Engineer: The target is a DsbA family protein from Streptomyces: MSDTDPARPVLDVWCALQCPDCRTALADLRALRDRFGDALEIRLRHFPLERHRHAHAAAQAAEEALAQGQGWPYAEAVLARTGELAERGELLLVEIARELGLDAEEMDTALIDGRHILIVDADQAEGKAIGVTGTPTYVIGGERLDGGKSQEGLRARIEEIAARLLDGRS

The starting design is an 85-residue minibinder: DEEDEEIEKFYEARYERYKEFMPKAIKEFLEILAEFNRSDKKSEEERYEKRRKLREMIQRIFRFAQFVKIYKELKEKLKKKKKKQ

The predicted pose of the binder on its target:
């Protein structure tokens, strides 16, 4: 059975990797991973905000890191350094890849040749189509949860939905 | 200042790589466009795939324009910092 079993619940998280609120959300995402492990797929969906000069490049870098096997570790590392990203741009994105043991030269090439632009733009378009207006925004079990300004209670609601979906799965 | 020099050198090197990349990308775009025009009555899958490649190439060209803007703004910011020092 593949890791993409359609019955497995998915939490989609629309994020901008230059957004401080997405950085704050990392603690909740970590708690969800701790509780549900592999039973819940937590999937990064890109929603770069136009006012964040480097957010689109950061999203592309996260897709390259995913292709190299470290999507979320890379995204989390970028989110931990949003101030540096604002100042150093793509130089930081390549450095983080190197720090994580990824192929940093391939990362640099991916940012130059734009191989992930379509994936990022498709995520953003889908986010807009389902009403995403800020980040982070969560979707699980058909329910959209807006975490942009306050994430209080959202983890508990996500946990409730995930548990319900897992009970119905067996 | 040392970090500023590192950032400047990185973006200068990247600009040179873009200058090398972009003529090749434009040439490939034009070749695919010519093929698309000759095969517009081929299968729907073939037309869809070629249209997808054309969109991808256009988006890459637009990202180059965005990079040039960022690069110019960065150089101006760093030039001002050097004068202040």
């Amino acid at each position: 059975m593949s890791d993409t079993d359609p019955a497995r619940p998915v939490l989609d998280v629309w994020c901008a990797l230059q957004c401080p609120d997405c950085r704050t959300a990392l603690a909740d995402l970590r708690a969800l991973r701790d509780r549900f492990g592999d039973a819940l797929e937590i999937r990064l969906r890109h929603f770069p905000l136009e006012r964040h000069r480097h957010a689109h490049a950061a999203a592309q870098a996260a897709e390259e890191a995913l292709a190299q096997g470290q999507g979320w570790p890379y995204a989390e590392a970028v989110l931990a350094r949003t101030g540096e990203l604002a100042e150093r741009g793509e130089l930081l994105l390549v450095e983080i890849a190197r720090e994580l043991g990824l192929d940093a030269e391939e990362m640099d090439t991916a940012l130059i040749d734009g191989r992930h632009i379509l994936i990022v733009d498709a995520d953003q378009a889908e986010g807009k189509a389902i009403g995403v207006t800020g980040t982070p925004t969560y979707v699980i079990g058909g329910e959209r949860l807006d975490g942009g300004k306050s994430q209080e209670g959202l983890r508990a609601r996500i946990e409730e939905i995930a548990a319900r979906l897992l009970d119905g799965r067996s | 200042d040392e970090e500023d020099e590192e950032i400047e050198k990185f973006y200068e090197a990247r600009y040179e790589r873009y200058k090398e990349f972009m003529p090749k990308a434009i040439k490939e775009f034009l070749e695919i466009l010519a093929e698309f025009n000759r095969s517009d009555k081929k299968s729907e899958e073939e037309r869809y795939e070629k249209r997808r490649k054309l969109r991808e190439m256009i988006q890459r060209i637009f990202r180059f324009a965005q990079f040039v803007k960022i690069y110019k703004e960065l150089k101006e910011k760093l030039k001002k910092k050097k004068k202040k020092q």

Where do they meet?

Analyst: Binder helix 1 runs along target R88, E90, L91, D108 and I112, a mix of charged and nonpolar side chains. Helix 2 covers target R53, H56, I117, L118 and D121. All structures and effects here are computed rather than measured, with each effect coming from a comparison of predicted interfaces.

Engineer: Call the best design so far the parent. What does Y18→K do to it?

Analyst: Predicted affinity rises, and this variant becomes the parent. Like the tyrosine, the lysine on helix 1 hydrogen-bonds to the backbone of target L111 and rests against I112, so the contacts don't explain the gain. A positive charge may suit this acidic neighborhood.

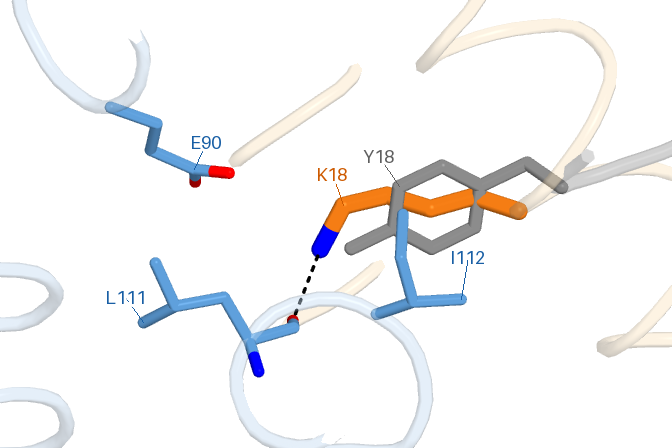
Y18→K, with the old side chain gray, the new one orange, and target E90, L111 and I112 blue. Here and below, any dashes link polar atoms that lie close in one sampled model; the discussion ignores those that don't recur across predictions.

Engineer: And K18→P + F21→N?

Analyst: Predicted affinity falls sharply, so the parent stays. K18 held target L111 and I112 while F21 lay against D113, but the variant cannot be placed reliably. Proline may distort helix 1, and asparagine offers less packing surface; either could be responsible.

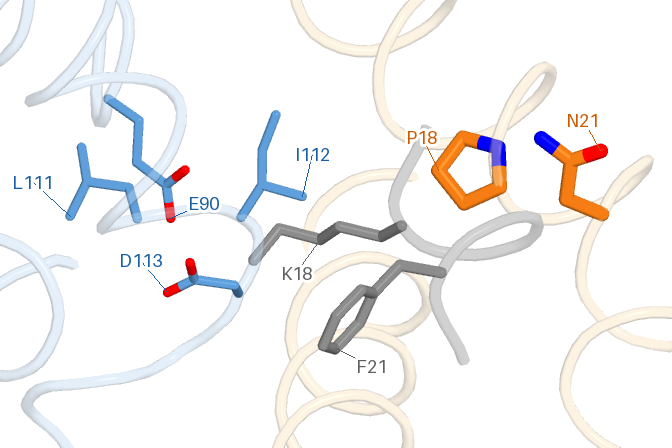
K18→P + F21→N beside target E90, L111, I112 and D113.

Engineer: What about R17→K + R55→L + F67→D?

Analyst: The predicted effect is about neutral, and none is kept. K17 preserves the arginine's salt bridge to target D108 and its packing against I112. On helix 2, position 55 has no lasting contact either way, while D67 puts a negative charge near target E90. Binder R63 loses its bonds to target H56 and D121, perhaps offset by new contacts from binder K18 and F64.

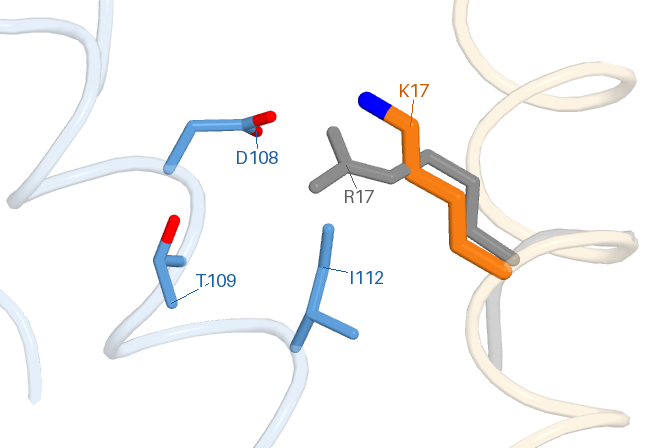
R17→K with target D108, T109 and I112.

Engineer: How does E56→V + I70→D fare?

Analyst: It is predicted to destabilize the complex severely and is dropped. In the parent, these helix 2 residues lie against target L118 and R53, respectively; the variant has no dependable binding geometry. Aspartate might seem a natural partner for arginine, but it sacrifices isoleucine's nonpolar surface. The change at 56 could also be to blame.

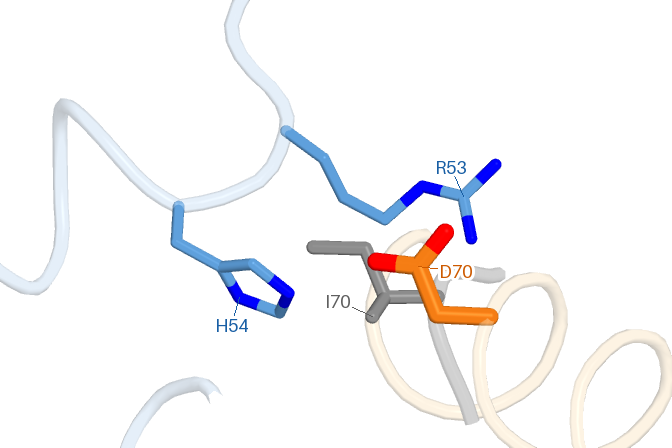
I70→D near target R53 and H54.

Engineer: What happens with E6→K + R17→K?

Analyst: The predicted effect is positive, and both carry forward. On helix 1, E6 sat near target E95, a like charge. K6 forms a salt bridge with it and still touches target L91, though it now lies near R88. K17 stays against target I112 but loses the bridge to D108. The charge reversal is a plausible cause, although no variant isolates it.

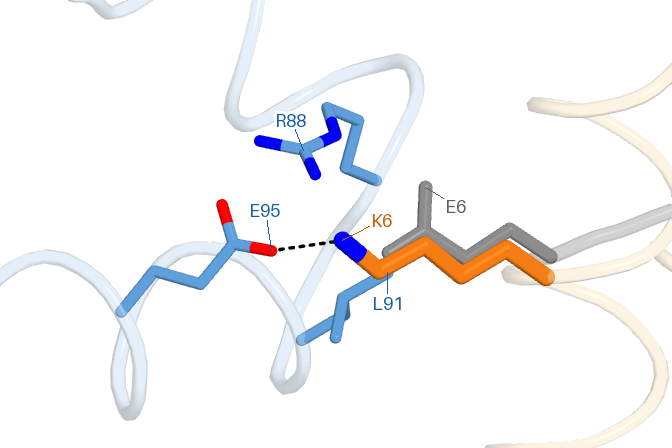
E6→K among target R88, L91 and E95.

Engineer: And F67→R + I70→W?

Analyst: Predicted affinity falls, leaving the parent in place. F67 only grazed target E90, whereas R67 bridges to it and hydrogen-bonds to the L111 backbone. W70 reaches target H54 as well as R53. However, binder K18 loses its own bond to L111, and binder K6 and K17 lose packing. The gains on helix 2 may come at helix 1's expense.

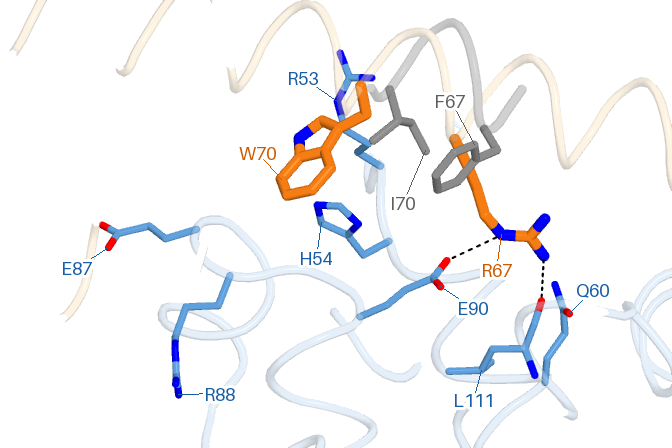
F67→R + I70→W with target residues including R53, H54, E90 and L111.

Engineer: What does I7→E do?

Analyst: The predicted effect is strongly negative, and it is discarded. I7, on helix 1, leaned against target R88; with glutamate, no convincing arrangement of the complex emerges. This position probably needs nonpolar packing more than an opposite charge.

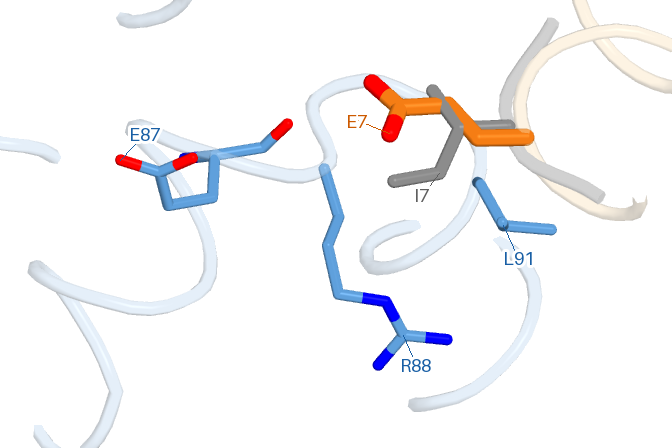
I7→E beside target E87, R88 and L91.

Engineer: And I7→V + F10→A?

Analyst: The pair is predicted to destabilize the complex, so neither is kept. V7 gives up target R88 and only brushes L91. F10 covered target E90 and L91, but alanine reaches only L91. Binder E3 also loses its salt bridge to R88. Smaller side chains seem to leave this patch underfilled, despite new contacts further along helix 1.

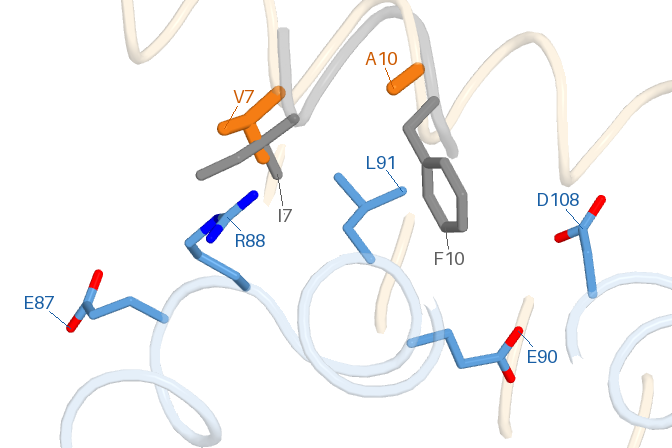
I7→V + F10→A with target E87, R88, E90, L91 and D108.

Engineer: What about R14→M + I70→V?

Analyst: Predicted affinity falls steeply, and the parent stands. From helix 1, R14 formed salt bridges with target E90 and D108 and hydrogen-bonded to the D108 backbone. Methionine retains only the packing against target I112. Since V70 still meets target R53, the lost charge network is the likelier cause, though the mutations aren't separated.

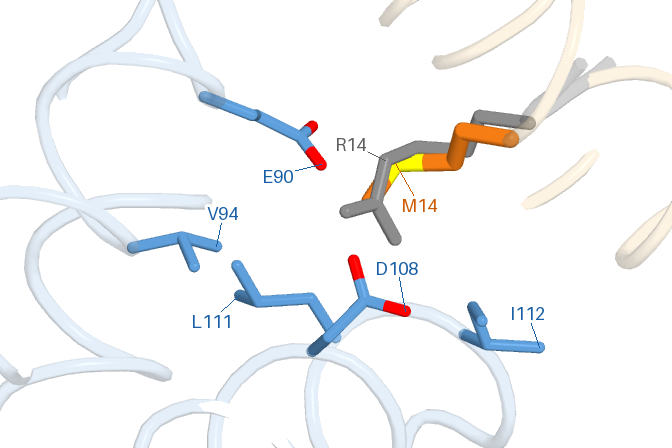
R14→M amid target E90, V94, D108, L111 and I112.

Engineer: How does Y11→F + R60→K compare?

Analyst: Predicted affinity is essentially unchanged, and neither is adopted. Without its hydroxyl, residue 11 trades hydrogen bonds to the backbone of target R88 and E90 for packing against H54 and R88. On helix 2, residue 60 likewise trades backbone bonds to target D113 and G114 for packing against G114 and I117. The exchanges may roughly balance.

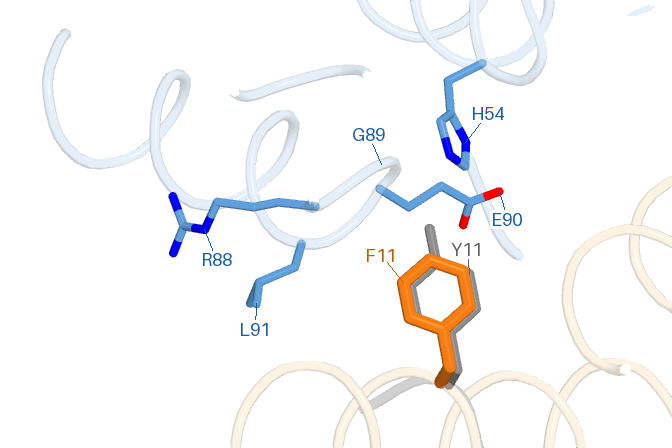
Y11→F near target H54, R88, G89, E90 and L91.

Engineer: And F10→L + Y11→M?

Analyst: A large negative effect is predicted, so the parent remains. F10 covered target E90 and L91 while Y11 bonded to the nearby backbone; without them, the binder's placement is uncertain. Both replacements are hydrophobic, which suggests that aromatic shape matters at one or both positions.

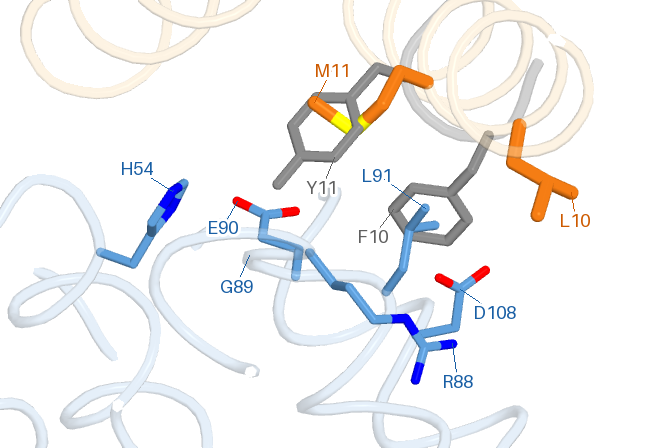
F10→L + Y11→M with target residues including R88, E90 and L91.

Engineer: What comes of Q59→S + L74→I?

Analyst: These helix 2 mutations are predicted to stabilize the complex, and both are kept. Serine retains glutamine's hydrogen bond to target D121 but loses its packing against L118 and D121. I74 just reaches target R53, where leucine had no consistent contact. Binder F21 gains contact with target D113, while binder R63 loses its bonds to target H56 and D121. These shifts don't clearly explain the gain.

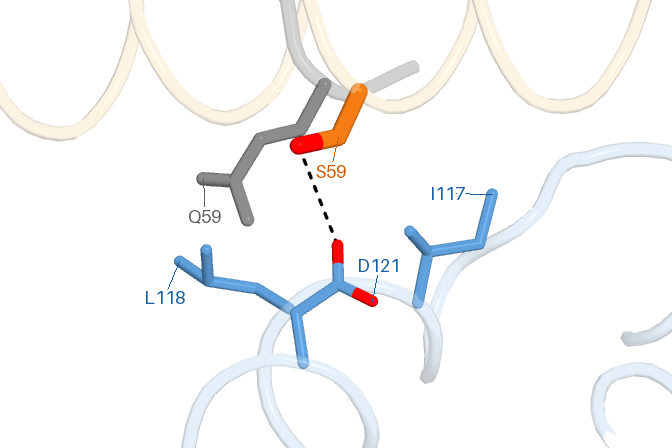
Q59→S beside target I117, L118 and D121.

Engineer: And I7→M + K77→E?

Analyst: Predicted affinity rises, giving a new parent. I7 had come to merely skim target E87, R88 and L91, whereas methionine settles against R88 and L91. On helix 2, residue 77 switches its salt bridge from target E87 to R53. Longer nonpolar reach and the new charge pairing could each contribute.

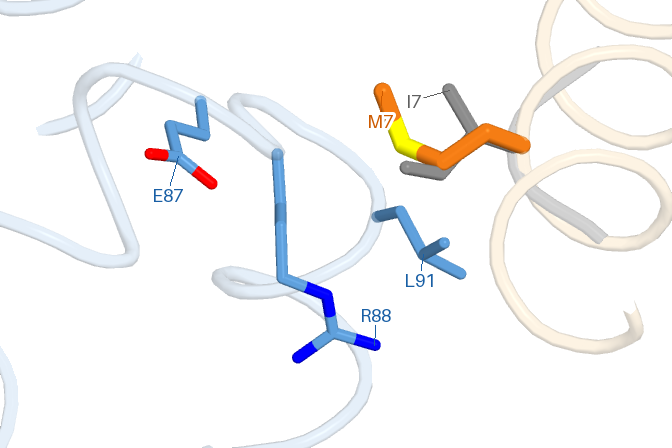
I7→M with target E87, R88 and L91.

Engineer: What about E56→D + F64→L + F67→E?

Analyst: The predicted effect is positive, and all three carry forward. D56 keeps the contact with target L118. L64 meets target I117, where phenylalanine had no regular partner. Residue 67 goes from grazing target E90 to hydrogen-bonding with Q60. Binder Y71 gains a hydrogen bond to target E90, and binder K18 swaps a bridge to E90 for a bond to the I112 backbone. Helix 2 may fit better, but no single mutation can take the credit.

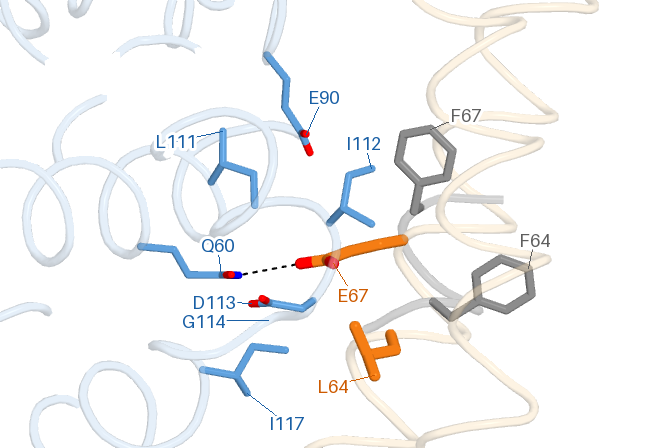
F64→L + F67→E with target residues including Q60, E90 and I117.

Engineer: What does K27→A do?

Analyst: Predicted affinity holds about level, and the parent is retained. Neither side chain at this helix 1 position engages the target consistently.

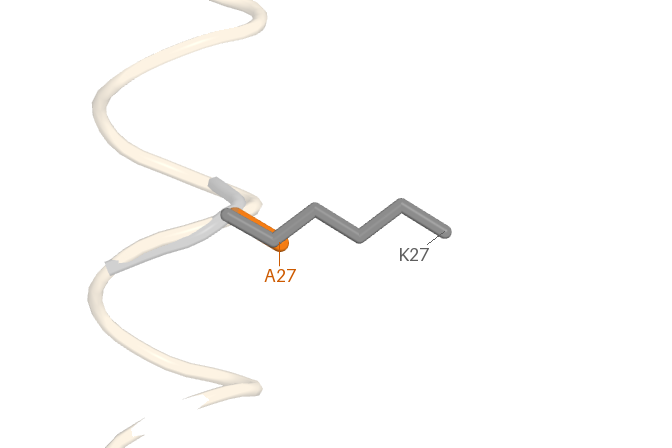
K27→A, with no target residue close enough to draw.

Engineer: And R38→N + Y48→E?

Analyst: The predicted effect is roughly neutral, so neither is kept. Position 38 on helix 1 and position 48 on helix 2 lack persistent target contacts before and after.

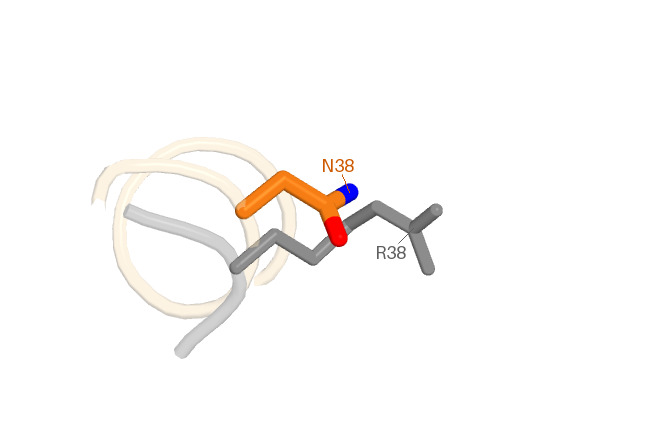
R38→N, with no target residue within drawing range.

Engineer: Which design comes out best overall?

Analyst: The one carrying E6→K + I7→M + R17→K + Y18→K + E56→D + Q59→S + F64→L + F67→E + L74→I + K77→E. Its interface is confidently modelled, and its predicted affinity is far above the starting design's: DEEDEKMEKFYEARYEKKKEFMPKAIKEFLEILAEFNRSDKKSEEERYEKRRKLRDMISRIFRLAQEVKIYKEIKEELKKKKKKQ

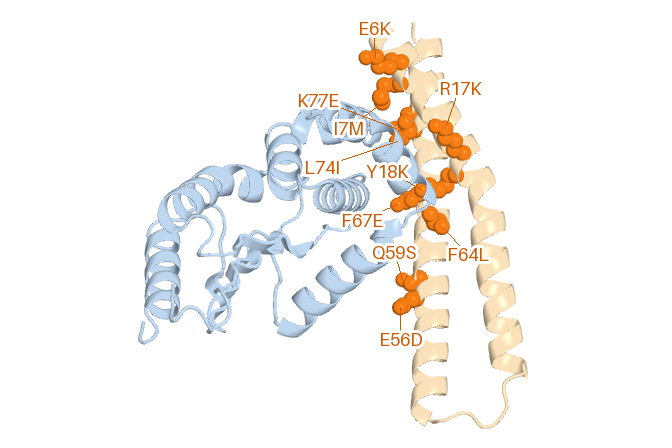
The final complex, with the target pale blue, the binder pale orange and the side chains that differ from the start as orange spheres.

Engineer: So what does this target want from a binder?

Analyst: On helix 1, the predictions favor a long nonpolar side chain at 7 and aromatics at 10 and 11, over target R88, E90 and L91. Positive residues flank them: binder K6 pairs with target E95, binder R14 with target E90 and D108, and binder K17 and K18 lie against target I112.

On helix 2, they favor surrounding target R53 with nonpolar residues at 70 and 74 and acids at 73 and 77. Binder D56 and L64 cover target L118 and I117, and binder E67 offers a hydrogen bond partner to target Q60. Most of these preferences rest on combined mutations.

The predictions argue against an acid at 7 and, from paired changes, against proline at 18, aspartate at 70, shrinking 7 and 10, or removing the charge at 14. They also suggest that an added contact may not pay if it displaces existing ones, and that changes away from the interface do little.